The target was a bacterial WGR domain-containing protein, possibly just one domain of it. The site of interest lay mostly on its beta strands and extended into the neighbouring loops, and the binder was a nanobody.

Target sequence: MDFEQAPDSFGYIVFDRTDREADARRFYMIAWQSTLLDDGAVVRVFGRKGRWKRIITTPYPSLQAAWPLIRATVKTRLRHQYRIVESG

Starting nanobody: QVQLQESGGGLVQPGGSLRLSCAASGSISGIRIMGWYRQVPGKERELVATIFPLGTTFFADSARGRFTISRGNAKNTVYLQMNNLKPEDTAVYYCWSLSLSRGPETTWGQGTQVTVSS

A model of the two together, with the target as the first chain:
């Protein structure tokens, strides 16, 4: 399948990774939160060792416009040894 | 719009167990991540456990292997089962919820005291 074109819909993906040195888990979630119109926001949530979370919201006029960021984020997480553990 | 109500805290001896509950009410929509933080006086809040919408869990190192987080049948209640409690687990435990319906919105409960002492 070709990931370059945006799908009709996107919910969220949750990733995790275990740090080899500290035997600690990190998590990362990316989600698309749409309005009643076509616009919405990419929401990224991540933390480290259970002490911290950070939430970044980036607005976009459509899922199609947001798809390059979503695709790049997924690719980067997988390249950095994160595993997909939940999606919806 | 979302309200969280914790229960189940108390005094317990080392090695004992407690089960905390958190019920969410109000406007419940969008993606909902829930979990628990704890705070010892004079320190920052520490994330203890997180549960994602389909049941994936994440634990702080201090809680791994001893604590379990789960959702109730209606998915609006979460539980923290704490086993083999130690004096360093003494803290105020806060339920929290993250809703993504109109941008991220974090809600905190009022907290419940857990004290582990001989």
């Amino acid at each position: 399948m070709d990931f370059e074109q945006a799908p009709d819909s996107f919910g969220y993906i949750v990733f995790d990774r275990t740090d080899r040195e500290a035997d600690a888990r990190r998590f990362y979630m990316i989600a698309w939160q749409s309005t009643l119109l076509d616009d919405g926001a990419v929401v990224r949530v991540f933390g480290r060792k259970g002490r911290w979370k950070r939430i970044i919201t980036t607005p976009y006029p459509s899922l199609q416009a947001a798809w390059p960021l979503i695709r790049a984020t997924v690719k980067t997480r997988l390249r950095h040894q994160y595993r997909i553990v939940e999606s919806g | 719009q979302v309200q969280l109500q914790e229960s189940g805290g108390g005094l317990v001896q080392p090695g004992g167990s407690l089960r905390l509950s958190c019920a969410a009410s109000g406007s419940i929509s969008g993606i909902r991540i829930m979990g628990w933080y704890r705070q010892v006086p004079g320190k920052e809040r520490e994330l203890v456990a997180t549960i994602f919408p389909l049941g994936t869990t994440f634990f702080a190192d201090s809680a791994r292997g001893r604590f379990t987080i789960s959702r109730g049948n209606a998915k609006n209640t979460v539980y923290l089962q704490m086993n083999n409690l130690k004096p360093e687990d003494t803290a105020v435990y806060y339920c929290w919820s993250l809703s993504l319906s109109r941008g991220p919105e974090t809600t905190w409960g009022q907290g419940t005291q857990v004290t582990v002492s001989s």

Numbering ran sequentially along each chain rather than by an antibody scheme. All the structures and binding effects here were computed, so they are plausible estimates and not measurements.

At the start, the binder's CDR2 lay against the target's Tyr12, Val14, Phe27 and Met29 and hydrogen-bonded to Glu86. CDR3 covered the target's Gln33, Val43, Val45, Lys53, Ile55 and Thr57.

With Leu100His in CDR3, the first candidate likely ranked below the running best as a binder. The leucine had packed against the target's Gln33 and Val43, with its backbone hydrogen-bonded to Gln33. Histidine yielded no reliable pose, perhaps because a polar ring suited this partly greasy spot poorly.

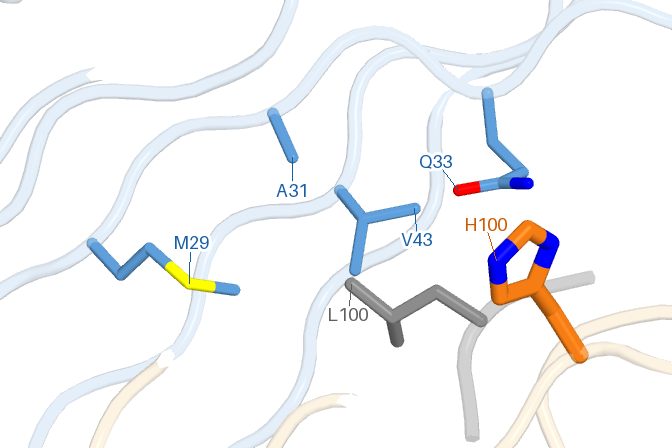
Leu100His laid onto the earlier pose near the target's Met29, Ala31, Gln33 and Val43, with the old side chain gray, the new one orange and target residues blue. Here and below, any dashes link polar atoms that lie close in one sampled model; the text counts only contacts that most of the models share.

For Phe52Met in CDR2, the predicted verdict was that binding worsened. The phenylalanine had rested on the target's Val14, Phe27 and Met29. Methionine was hydrophobic too, but the complex could not be placed with confidence, suggesting that shape also mattered.

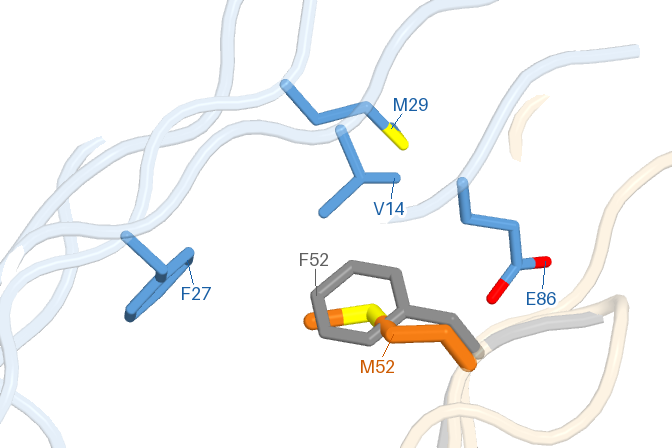
Phe52Met beside the target's Val14, Phe27, Met29 and Glu86.

The Pro104Phe substitution in CDR3 reduced predicted affinity. Proline had sat against the target's Ile55 and Thr57, and with phenylalanine no convincing arrangement emerged. The aromatic ring may have been too bulky.

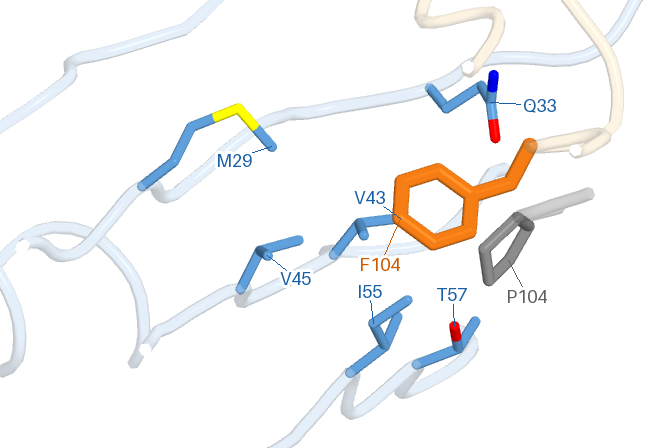
Pro104Phe among the target's Met29, Gln33, Val43, Val45, Ile55 and Thr57.

Phe52Ile was expected to lower affinity. It replaced the ring lying on the target's Val14, Phe27 and Met29 with a side chain branched close to the backbone. The pose again became uncertain, leaving no new contacts to interpret.

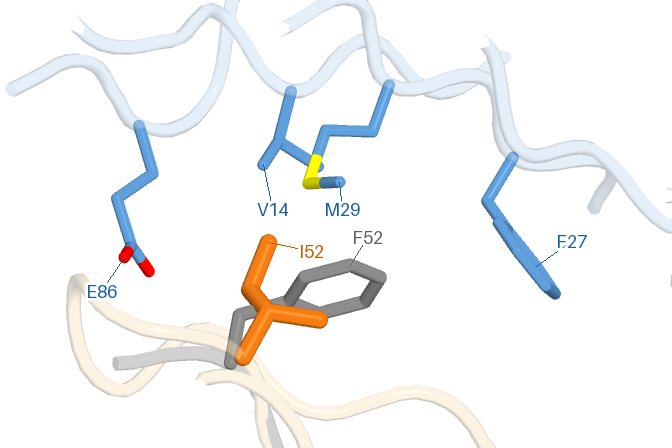
Phe52Ile laid onto the earlier pose near the target's Val14, Phe27, Met29 and Glu86.

The Leu54Lys variant, in CDR2, was a keeper, predicted to bind far better, and became the running best. Lysine preserved leucine's packing and backbone hydrogen bond with the target's Glu86 and added a hydrogen bond to the backbone of Ser87. A long side chain with a polar tip plausibly suited this acidic end of the target chain, although no salt bridge appeared. Elsewhere, the binder's Arg32 settled on the target's Met29, while its Ile31 left Tyr12.

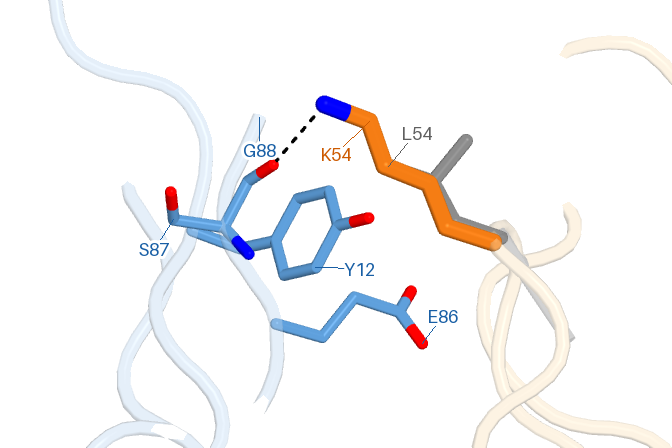
Leu54Lys with the target's Tyr12, Glu86, Ser87 and Gly88.

Computationally, the binder carrying Pro104Ser bound less favorably than the running best. Proline by now packed on the target's Val43, Ile55 and Thr57, whereas serine only grazed them. It was probably too small and polar to cover that surface, and new contacts from the binder's Ile31 and Leu100 did not compensate.

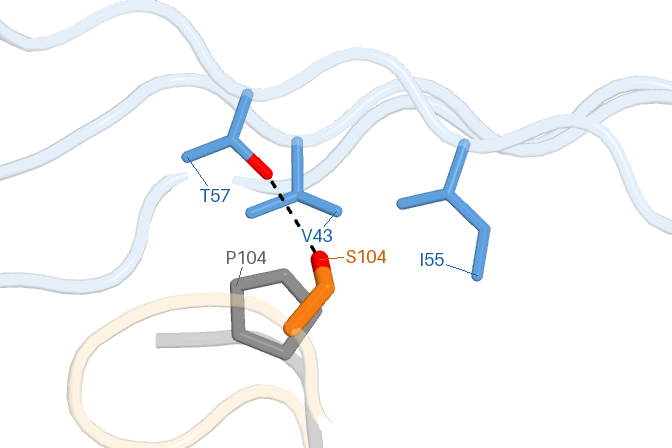
Pro104Ser facing the target's Val43, Ile55 and Thr57.

With Ser101Arg in CDR3, the binder likely ranked alongside the running best, which stayed in place. Both side chains merely brushed the target's Gln33, so the added charge apparently found no partner.

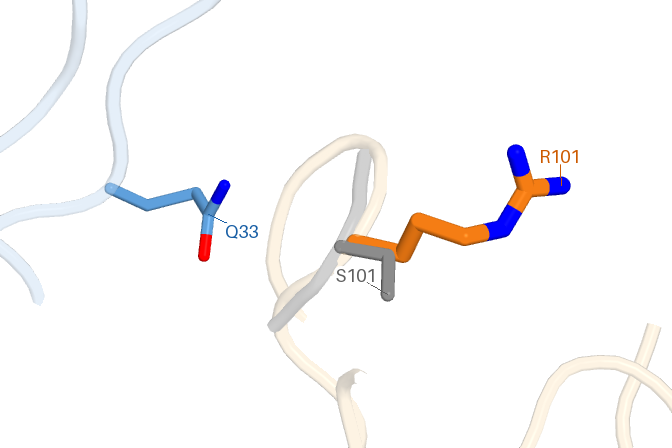
Ser101Arg near the target's Gln33.

For Pro104Val, the computed verdict was improved binding, and the edit was carried forward. Valine packed on the target's Val43 and Thr57 but gave up proline's contact with Ile55, and the binder's framework Leu47 came off the target's Gly50. The contacts alone did not explain the gain, though a compact hydrophobe fitted the trend set by phenylalanine and serine.

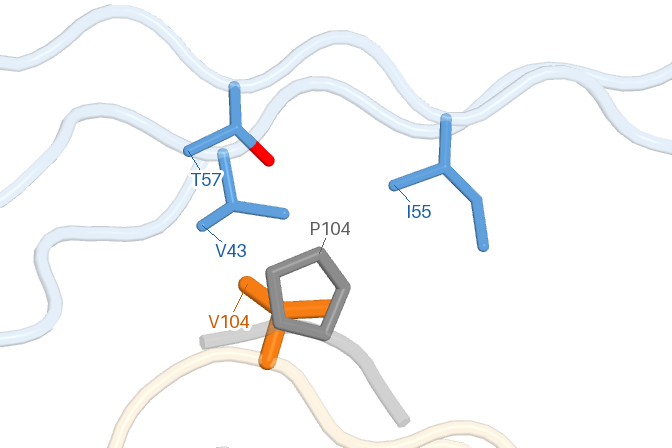
Pro104Val against the target's Val43, Ile55 and Thr57.

The Pro53Phe substitution in CDR2 weakened predicted binding. Proline had packed on the target's Tyr12. Phenylalanine lost that contact and made only a backbone hydrogen bond to Glu86, while the binder's Arg32 left the target's Met29. Proline may have both fitted the tyrosine and held the loop in shape.

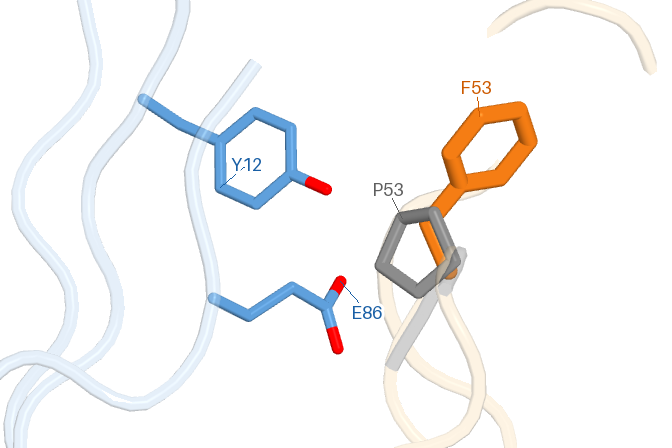
Pro53Phe with the target's Tyr12 and Glu86.

Leu100Ile was expected to raise affinity, and it joined the running best. Isoleucine kept the packing on the target's Gln33 and Val43, while the backbone hydrogen bond to Gln33 passed from binder position 100 to Arg102. The binder's Ile31 regained the target's Tyr12, though its Arg32 and Ile33 lost Met29 and Val45 respectively. The altered branching perhaps reseated the loop while keeping this spot hydrophobic.

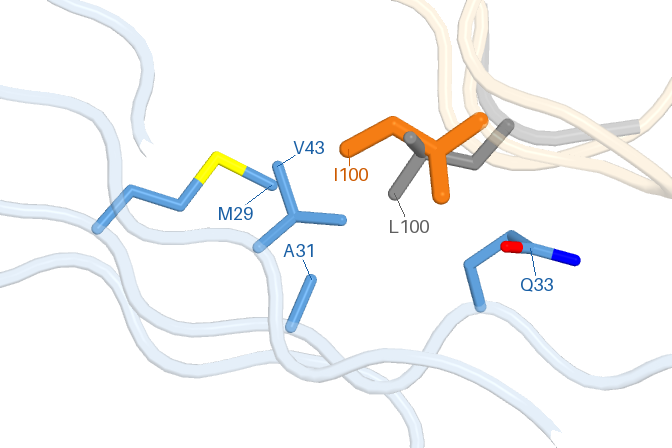
Leu100Ile among the target's Met29, Ala31, Gln33 and Val43.

The variant combining Phe52Leu, Phe58Trp and Thr106Glu was a keeper, modelled as binding better, and became the running best. The pose shifted, with Leu52 contacting the target's Val14 and Glu86 in place of Val14, Phe27 and Met29. In CDR2, Phe58 had lain on the target's Asp16, Arg26 and Phe27. Trp58 packed on Val14, Phe27 and Lys49 and hydrogen-bonded to Asp16, something phenylalanine's side chain cannot do. In CDR3, where Thr106 had hardly reached the target's Ile55, Glu106 formed a salt bridge with Lys53.

The binder's framework Tyr37 and Leu47 also gained packing on the target's Gly50 and Lys49, although its Asp61 lost a salt bridge to Lys49. This candidate alone could not apportion credit among the edits.

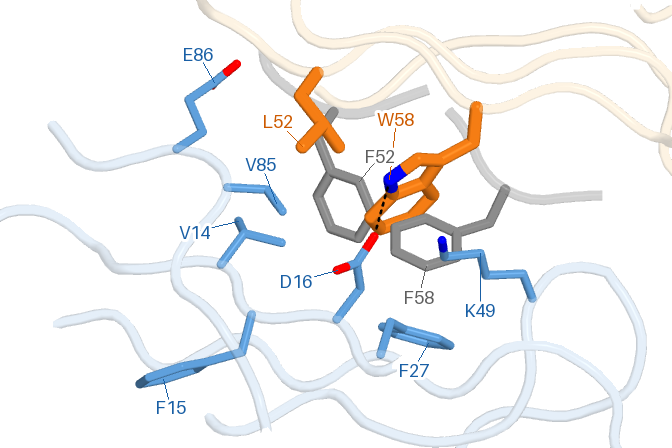
Phe58Trp and Phe52Leu with the target's Val14, Asp16, Phe27, Lys49, Val85 and Glu86.

Computationally, the binder carrying Ser101Gln bound comparably to the running best, and the edit was not kept. Glutamine, like serine, only skimmed the target's Gln33 and Val43, consistent with a position at the rim of the interface.

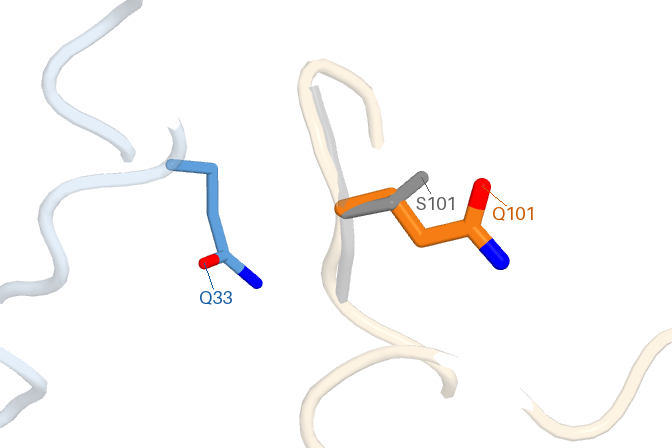
Ser101Gln near the target's Gln33.

With Leu52Phe, the binder likely ranked far below the running best. Phenylalanine gave up leucine's contact with the target's Glu86 and returned to Val14, Phe27 and Met29. The pose shifted, and the binder's Ile31, Tyr37 and Leu47 lost their contacts with the target's Met29, Gly50 and Lys49, despite some new packing elsewhere. This reversion showed that leucine mattered in this background, perhaps by leaving room for Trp58.

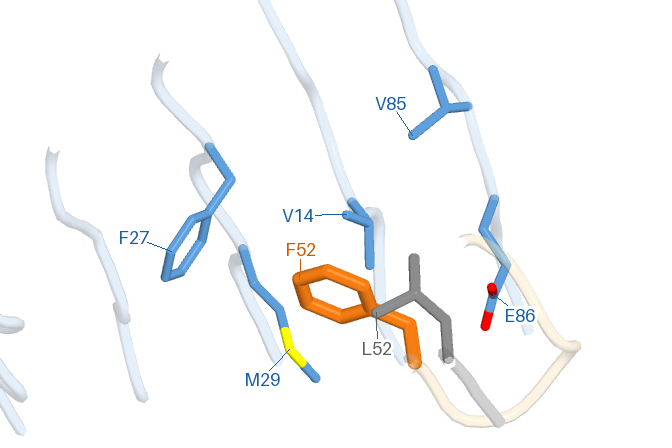
Leu52Phe beside the target's Val14, Phe27, Met29, Val85 and Glu86.

For Pro53Leu, Arg102Asn and Val104Ile together, the predicted verdict was much worse binding. Leu53 stayed on the target's Tyr12 and added a backbone hydrogen bond to Glu86. Ile104 touched Val43 as well as Ile55, where valine had come to rest. However, Asn102 held no stable contact, whereas arginine had packed on the target's Gln33 and Thr35, and the binder's Ile31 came away from Tyr12 and Met29. Those losses may have outweighed the gains, but no single edit could be blamed.

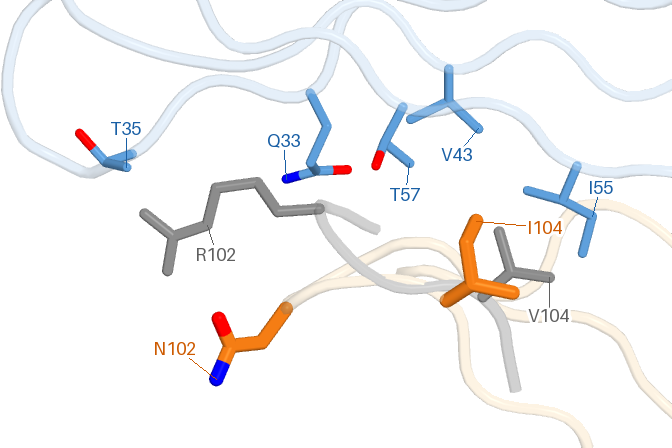
Val104Ile and Arg102Asn with the target's Gln33, Thr35, Val43, Ile55 and Thr57.

The combined Ile31Val, Leu52Phe and Leu98Trp substitutions reduced predicted affinity. In CDR1, Val31 kept isoleucine's contacts with the target's Tyr12 and Met29. In CDR3, Trp98 extended leucine's packing on Lys53 to Phe27 and Val45. But Phe52 retained only Val14, and the binder's Trp58 lost its hydrogen bond to the target's Asp16. Leu52Phe, already costly alone, was the natural suspect, and the other edits remained unresolved.

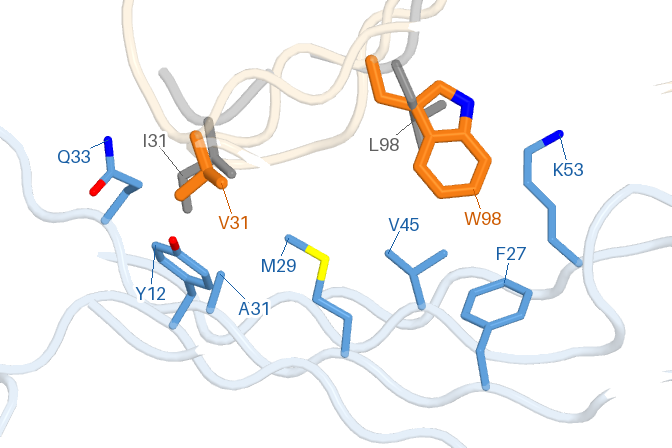
Ile31Val and Leu98Trp with the target's Tyr12, Phe27, Met29, Val45 and Lys53.

Leu52Arg, Trp58Lys and Ile100Asn together were expected to lower affinity sharply. They put charged or polar groups where the binder had covered the target's Val14, Phe27, Met29 and Val43, and removed the tryptophan that bonded to Asp16. No credible pose remained, probably because so much hydrophobic packing went at once.

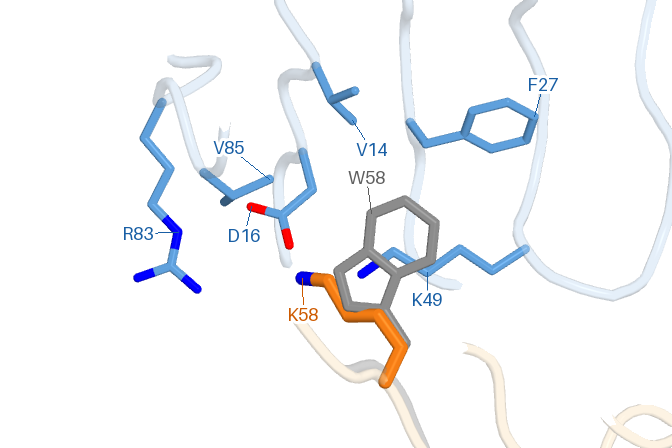
Trp58Lys laid onto the earlier pose near the target's Val14, Asp16, Phe27, Lys49, Arg83 and Val85.

The best design overall therefore carried Phe52Leu, Leu54Lys, Phe58Trp, Leu100Ile, Pro104Val and Thr106Glu. It was predicted to bind far better than the start, with a confidently modelled interface.

Final nanobody: QVQLQESGGGLVQPGGSLRLSCAASGSISGIRIMGWYRQVPGKERELVATILPKGTTWFADSARGRFTISRGNAKNTVYLQMNNLKPEDTAVYYCWSLSISRGVEETWGQGTQVTVSS

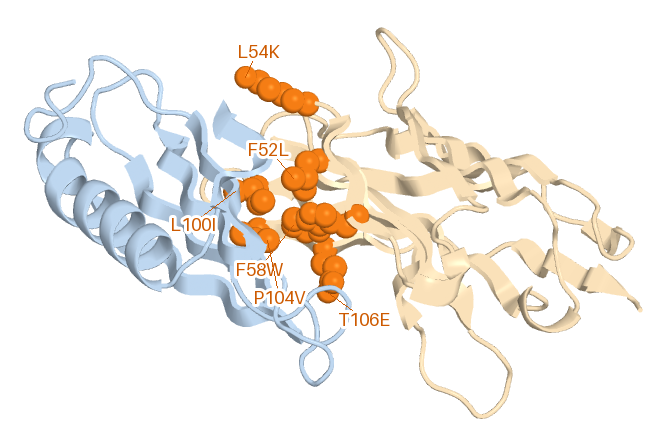
The final complex, with the target pale blue, the binder pale orange and the side chains that differ from the start as orange spheres.

Against this target, the predictions favored well-fitted hydrophobic packing bordered by polar anchors. In CDR2, that meant Pro53 on the target's Tyr12, Lys54 reaching the backbone of Ser87, and binder residues 54 to 56 hydrogen-bonding to Glu86. Leu52 on the target's Val14 was preferred alongside Trp58, which covered Phe27 and bonded to Asp16. In CDR3, they favored compact, branched hydrophobes, with Ile100 on the target's Met29 and Val43, and Val104 by Ile55. Glu106 paired with the target's Lys53, although neither it nor Trp58 was tested alone.

The predictions disfavored polar replacements at binder positions 100 and 104, phenylalanine at 53 or 104, and phenylalanine at 52 once Trp58 and Glu106 were present. Hydrophobicity alone was not enough at 52, since methionine and isoleucine fared poorly in the starting design. Longer polar side chains at 101 brought no predicted gain.